A proline on an exposed helix stands at the centre of this site, flanked by loops and with a lysine one turn away. It belongs to the target, a bacterial SpoU-type tRNA/rRNA methyltransferase domain-containing protein.

Target sequence: MNKNTVVILDNIRSRENVGSIFRTSDAVGVKKIYLCGITPTPAVQFSISNFQFSKQSKKTDKIAKTALGAEKWVPWEYHKQTWRLIEQLKKEGYKIVALEKTRNAEDIFGFKSKSKVALIVGNEVNGLSPETLKRSHKIVAIPQYGQKESLNVAVAFGIATYLIVHNHY

The binder is a 119-residue nanobody that starts as: QVQLAETGGGLVQPGGARTLSCAASESSSNIVVMGWYRQAPGKPRELVAEITNRGRITYGDSLKGRFTISRDNAANTVNLQMNNLAPEDTALYYCNAHVYRDGGITDYWGQGTQVTVSS

Computed backbone of the complex, before any changes:
Amino acid sequence: MNKNTVVILDNIRSRENVGSIFRTSDAVGVKKIYLCGITPTPAVQFSISNFQFSKQSKKTDKIAKTALGAEKWVPWEYHKQTWRLIEQLKKEGYKIVALEKTRNAEDIFGFKSKSKVALIVGNEVNGLSPETLKRSHKIVAIPQYGQKESLNVAVAFGIATYLIVHNHY
Amino acid sequence: QVQLAETGGGLVQPGGARTLSCAASESSSNIVVMGWYRQAPGKPRELVAEITNRGRITYGDSLKGRFTISRDNAANTVNLQMNNLAPEDTALYYCNAHVYRDGGITDYWGQGTQVTVSS
Repeated sequence: MNKNTVVILDNIRSRENVGSIFRTSDAVGVKKIYLCGITPTPAVQFSISNFQFSKQSKKTDKIAKTALGAEKWVPWEYHKQTWRLIEQLKKEGYKIVALEKTRNAEDIFGFKSKSKVALIVGNEVNGLSPETLKRSHKIVAIPQYGQKESLNVAVAFGIATYLIVHNHY
Repeated sequence: QVQLAETGGGLVQPGGARTLSCAASESSSNIVVMGWYRQAPGKPRELVAEITNRGRITYGDSLKGRFTISRDNAANTVNLQMNNLAPEDTALYYCNAHVYRDGGITDYWGQGTQVTVSS
């Protein structure tokens, strides 16, 4: 079990992508998922003394549909402001690694870290926020050789997370 | 290293408009964030607007939609369109750029360009 990697979802829009990320995170063994900003969260089931109520079930079916129960096993937290979480994780000794397509991004296949890693993935349309990028220690990218501009965020996440966990040390 | 050349400052009438421009001396797609900050007399420097190489924007809290930032990645320039200017917008406006190079992020600042809105 890998205890050295956490993941930050910075304003992911799609519930299906979030659910897929939960499933992959369970498989990889990531320590925790941080859901930030507009990123949807799994349903919170609560009980009141005379009944159970799950008003969130319809909204979170898409997360549960793709997560297949992983949202119940992988620890997660919600944070409104990604930058505050990043600063907290830095104080806990995490290297902040942004997954973002830039020309000078480090090729993820060769990326290694001695420190525990907080991997950040961003919005499906416009990527990571300015405040996230400027607070990152490293920017990594998955090499792309074809004509398409980007990978689906859940797919890119899976590739990046397995490589980071495998290449640690 | 990376030098930032600001243009477009000067004296403006209240209600007027101005465009600030900042060009980076180094042609590089490794500039991941460009933006504008301002500092009015007796006040701390504050974010006006910043934009990533993928076009994601953050505006400062006090601007209320009067300012628009845009970026030309090919020219390594960032522009700030300022509309409906008021005396409280009088400040020294600084261009800022964050560059990812050699496995790290370094930021650079311009010298600043003065915008003065006559009262």

All structures and binding outcomes here are computed, with no laboratory measurement behind them. Numbering runs sequentially along each chain, not by an antibody scheme. Each step mutates the current lead, initially the starting design.

## Step 1: Lysine at 100

The binder's Y100, in CDR3, rests against target N104, A105, K138 and I139 and hydrogen-bonds to the I139 backbone. In what direction, if any, would Y to K at position 100 move binding?

Prediction: Sharply downward. No reliable complex emerges. Lysine gives up the ring and may be repelled by target K138.

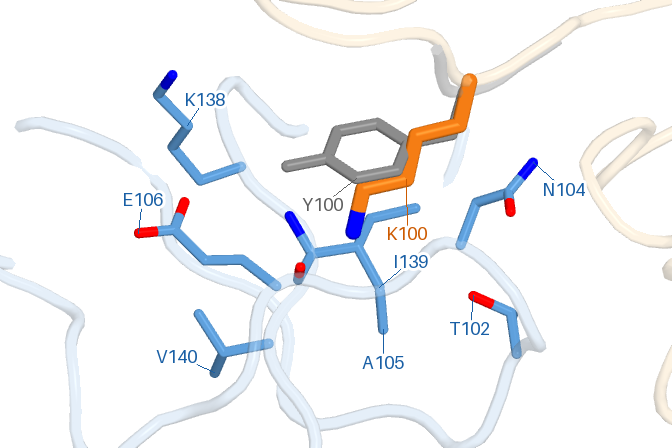
Y to K at position 100, overlaid on the earlier pose, with the old side chain gray, the new one orange and target residues, including K138 and I139, blue. Only one of the repeated predictions is pictured each time, with dashes for its possible hydrogen bonds; the description keeps to bonds found in a majority of the models.

## Step 2: Aspartate at 30

In CDR1, N30 touches target N104. Does N to D at position 30 favour or disfavour binding?

Prediction: It does neither, and the lead stands. D30 touches target R103 and N104, but binder S29 loses its hydrogen bond to R103, perhaps cancelling any gain.

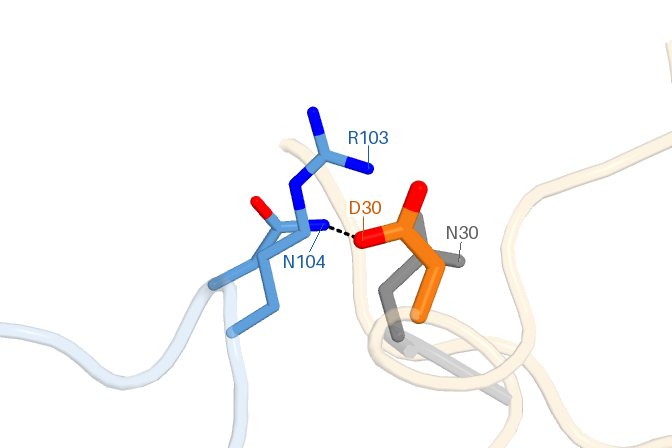
N to D at position 30, beside target R103 and N104.

## Step 3: Arginine at 100

The binder's Y100 bridges the target's N104 loop and I139 strand. How would you characterise the impact of Y to R at position 100 on the bound state?

Prediction: The bound state is greatly destabilised, with no dependable placement of the binder. As with lysine, positive charge near target K138 is a plausible cause.

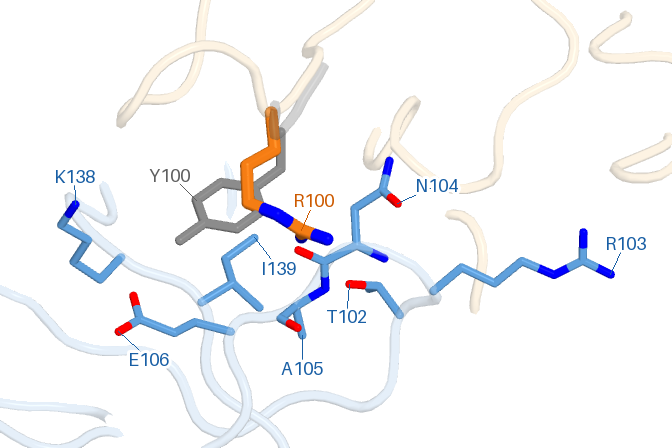
Y to R at position 100, overlaid on the earlier pose near target N104, K138 and I139.

## Step 4: Isoleucine at 56

In CDR2, R56 lies along target N126, L128 and S129 and hydrogen-bonds to the G127 backbone. What would R to I at position 56 mean for target engagement?

Prediction: Probably much weaker engagement. I56 touches target N126 and P130 but loses L128, S129 and the hydrogen bond. A short, branched side chain seems unable to cover this loop.

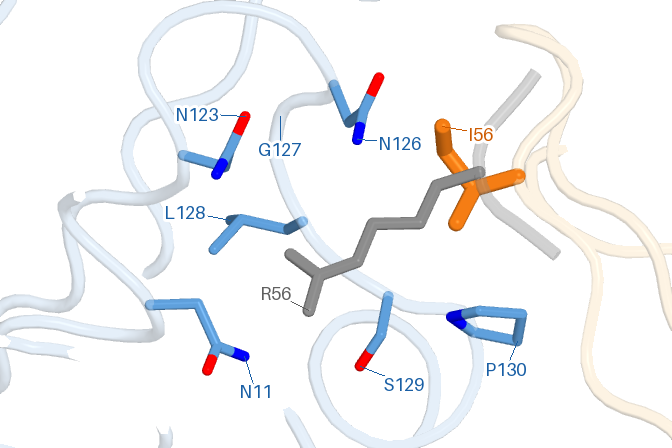
R to I at position 56, with target N126 through P130.

## Step 5: Methionine at 100

The binder's Y100 offers a ring to target N104 and A105 and a hydrogen bond to I139. Which way, if any, would Y to M at position 100 move binding?

Prediction: Downward. M100 shifts to target S136 through I139, while binder S29 and Y37 lose hydrogen bonds to the target. Methionine cannot replace the bond to I139, which may contribute.

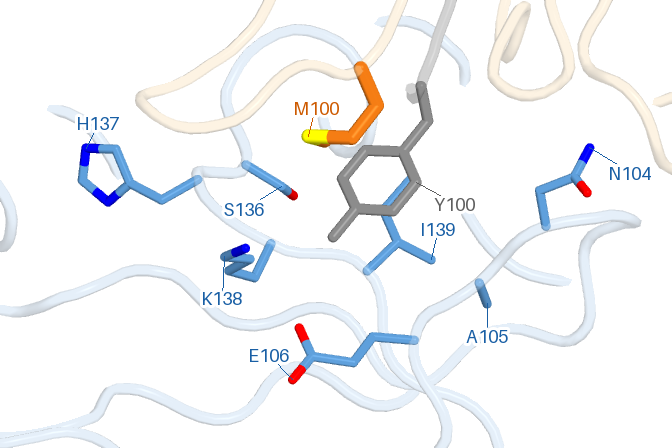
Y to M at position 100, near target N104 and S136 through I139.

## Step 6: Positions 58 and 100

In CDR2, T58 touches target P130 and hydrogen-bonds to E131, while binder Y100 holds the target's I139 strand. Do T to N at position 58 and Y to Q at position 100 together favour or disfavour binding?

Prediction: They do neither, so the pair is not kept. N58 only grazes P130 and E131, and Q100 retains the hydrogen bond to the I139 backbone. That bond may make glutamine tolerable, though the mutations' effects cannot be separated.

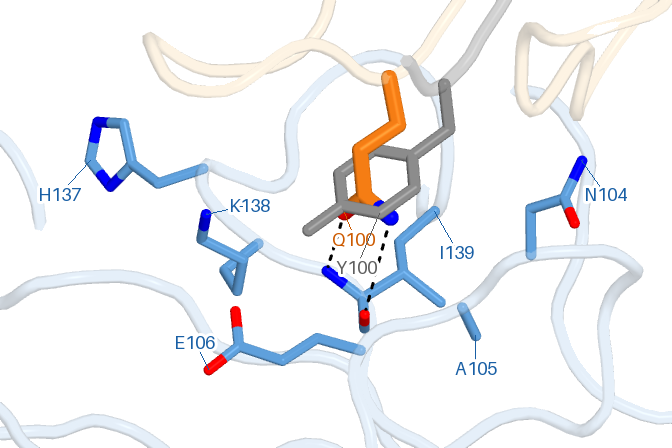
Y to Q at position 100, near target K138 and I139.

## Step 7: Tyrosine at 56

The binder's R56 follows the target loop from N126 to S129. How does R to Y at position 56 affect the bound state?

Prediction: The bound state is stabilised, and this variant becomes the current lead. Y56 covers target N126, L128, S129 and P130 and hydrogen-bonds to N11. A flat ring probably suits this surface well enough to outweigh hydrogen bonds lost to target G127, R103 and E131.

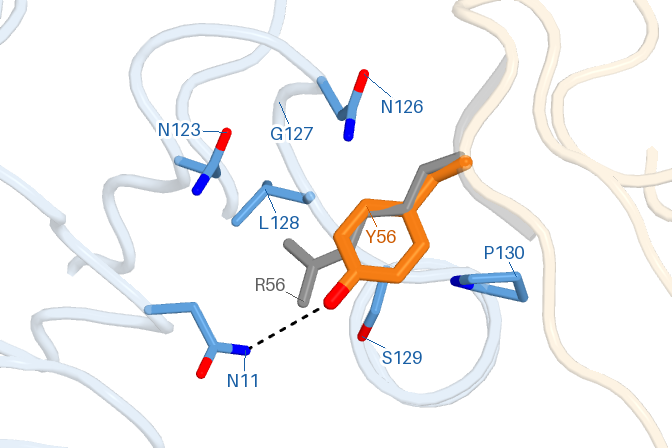
R to Y at position 56, with target N11 and N126 through P130.

## Step 8: Tyrosine at 33

In CDR1, V33 sits against target P130 and L133. What consequence would V to Y at position 33 have for engagement?

Prediction: Probably weaker engagement. Y33 touches the same residues, but binder E50 loses its salt bridge to target K134, and binder T52 parts from L133. The larger ring may displace its neighbours.

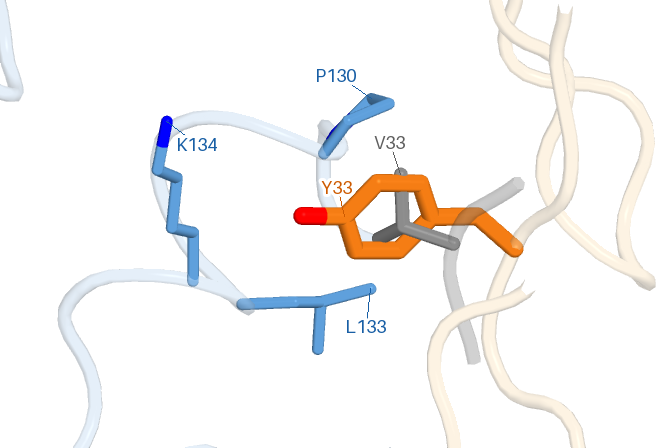
V to Y at position 33, facing target P130, L133 and K134.

## Step 9: Leucine at 100

The binder's Y100 still spans target N104 and I139, hydrogen-bonding to the latter. In what direction, if any, would Y to L at position 100 move binding?

Prediction: Downward. L100 reaches target N104, A105 and I139 but offers no side-chain hydrogen bond. As with methionine, nonpolar contact alone appears insufficient.

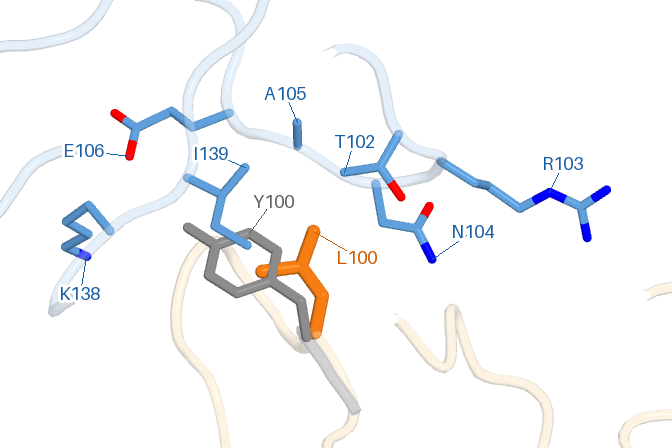
Y to L at position 100, near target N104, A105 and I139.

## Step 10: Positions 32 and 104

V32 in CDR1 brushes target T102, L133 and I139, and G104 in CDR3 just reaches target H137. Do V to S at position 32 and G to K at position 104 favour or disfavour binding?

Prediction: They strongly disfavour it, and no trustworthy complex results. Serine may suit the nonpolar patch poorly, or replacing glycine may distort CDR3; neither mutation can be singled out.

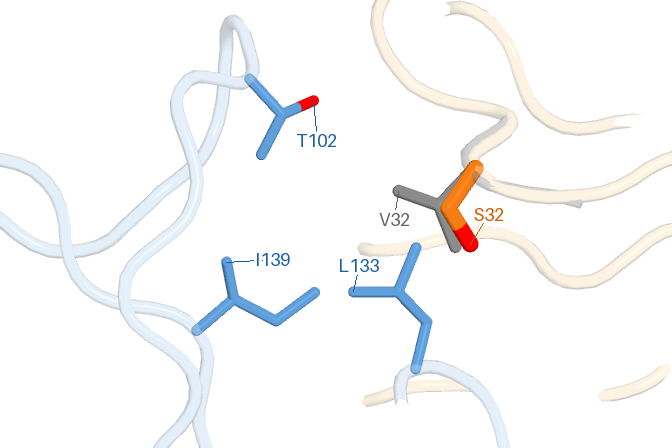
V to S at position 32, overlaid on the earlier pose near target T102, L133 and I139.

## Step 11: Tyrosine at 32

The binder's V32 has only light contact with target T102, L133 and I139. How would you characterise the impact of V to Y at position 32?

Prediction: The bound state is destabilised. Y32 meets those residues more fully, but binder Y100 loses its N104 contact and its hydrogen bond to I139. The added bulk may crowd CDR3.

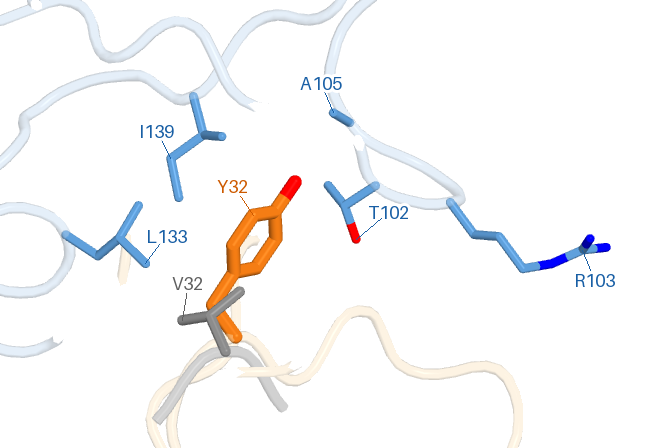
V to Y at position 32, against target T102, L133 and I139.

## Step 12: Threonine at 56

The binder's Y56 covers target N126, L128, S129 and P130 and hydrogen-bonds to N11. What would Y to T at position 56 do to engagement?

Prediction: Probably weaker engagement. T56 contacts only target N126, hydrogen-bonding to its backbone. Like isoleucine, it seems too short to span the loop.

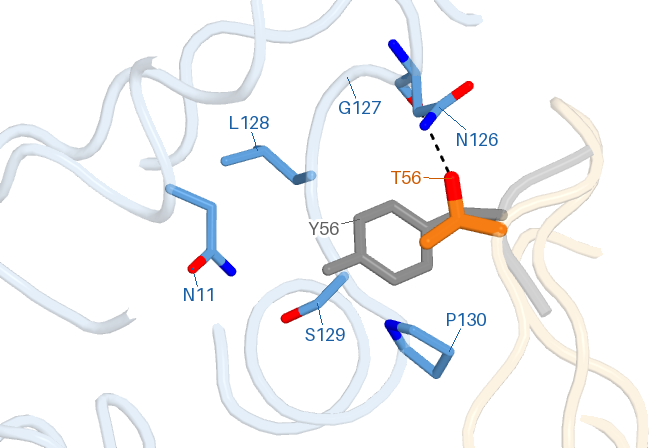
Y to T at position 56, with target N11 and N126 through P130.

## Step 13: Positions 52 and 54

In CDR2, T52 rests on target P130 and L133. Nearby, binder R54 forms a salt bridge with target E100, hydrogen-bonds to the V125 backbone and touches N126. Which way would T to W at position 52 with R to T at position 54 move binding?

Prediction: Steeply downward, leaving no credible bound arrangement. Tryptophan may collide with the helix, and threonine cannot keep the salt bridge; either or both could be responsible.

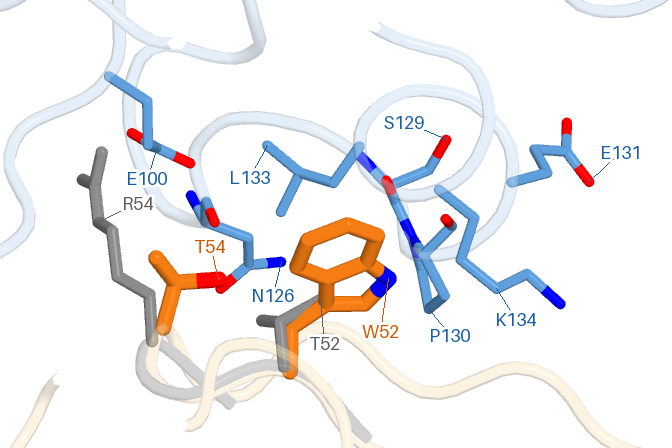
T to W at position 52 and R to T at position 54, overlaid on the earlier pose near target E100, P130 and L133.

## Step 14: Positions 29 and 58

S29 in CDR1 leans on target R103, and binder T58 now only skims target P130. Do S to L at position 29 and T to N at position 58 favour or disfavour binding?

Prediction: They favour it, and both enter the current lead. L29 hardly meets R103, while N58 settles on P130 and hydrogen-bonds to target E131. The backbones of binder S27 and S28 gain hydrogen bonds to target R103 and N104, respectively, and binder N30 switches its bond from N104 to T102. The gain could come from a repositioned CDR1, from N58 or from both.

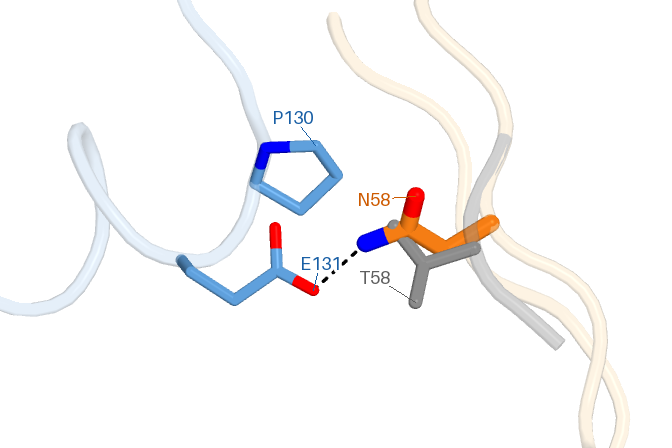
T to N at position 58, beside target P130 and E131.

## Step 15: Phenylalanine at 56

In the current lead, Y56 covers target N126, L128, S129 and P130 without bonding to N11. How does Y to F at position 56 affect the bound state?

Prediction: It is essentially unaltered, and tyrosine stays. F56 makes the same contacts, suggesting that the ring matters more than the hydroxyl.

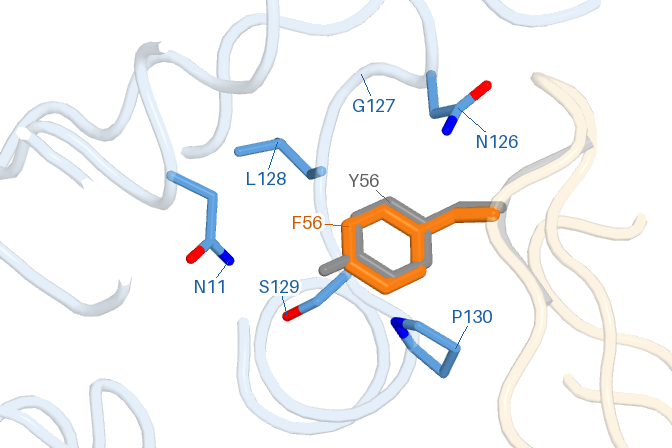
Y to F at position 56, with target N126 through P130.

## Step 16: Tyrosine at 53

In CDR2, N53 touches target T102 and hydrogen-bonds to the K101 backbone. What consequence would N to Y at position 53 have for engagement?

Prediction: Probably stronger engagement, and the mutation is kept. Y53 lies across target K101, T102 and R103. This broader contact likely outweighs the loss of the K101 bond and of binder Y100's bond to I139.

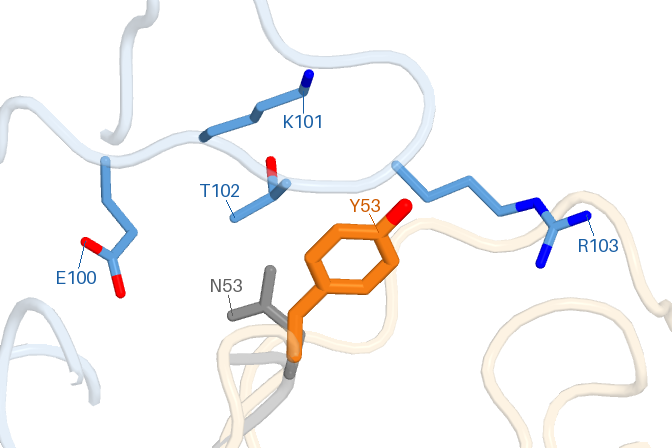
N to Y at position 53, against target K101, T102 and R103.

## What the target wants

The best design overall carries S to L at position 29, N to Y at position 53, R to Y at position 56 and T to N at position 58. It is predicted to bind far better than the start, with a confidently modelled interface.

Final sequence: QVQLAETGGGLVQPGGARTLSCAASESSLNIVVMGWYRQAPGKPRELVAEITYRGYINYGDSLKGRFTISRDNAANTVNLQMNNLAPEDTALYYCNAHVYRDGGITDYWGQGTQVTVSS

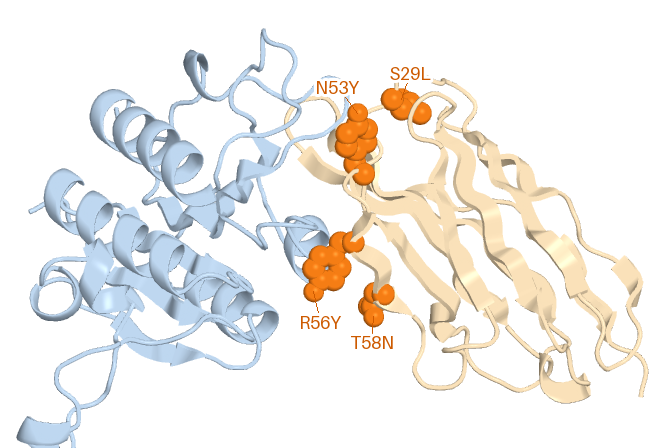
The final complex, with the target pale blue, the binder pale orange and side chains that differ from the start as orange spheres.

The predictions favour aromatic rings on the target's loops: tyrosine or phenylalanine at binder position 56, along N126 to P130, and tyrosine at 53, along K101 to R103. They support binder L29 and N58 only as a pair.

At binder position 100 they favour a neutral side chain that can hydrogen-bond. Tyrosine ends up against target K138 and I139 and bonded to E106, while glutamine is tolerated alongside binder N58. Methionine and leucine fare worse, and positive charges much worse.

Around the target's P130 helix, they favour keeping the binder's compact V32, V33 and T52, along with the salt bridges from binder E50 to target K134 and binder R54 to target E100, though the evidence for E50, T52 and R54 is indirect. They argue against bulky rings at 32 and 33 and short, branched side chains at 56.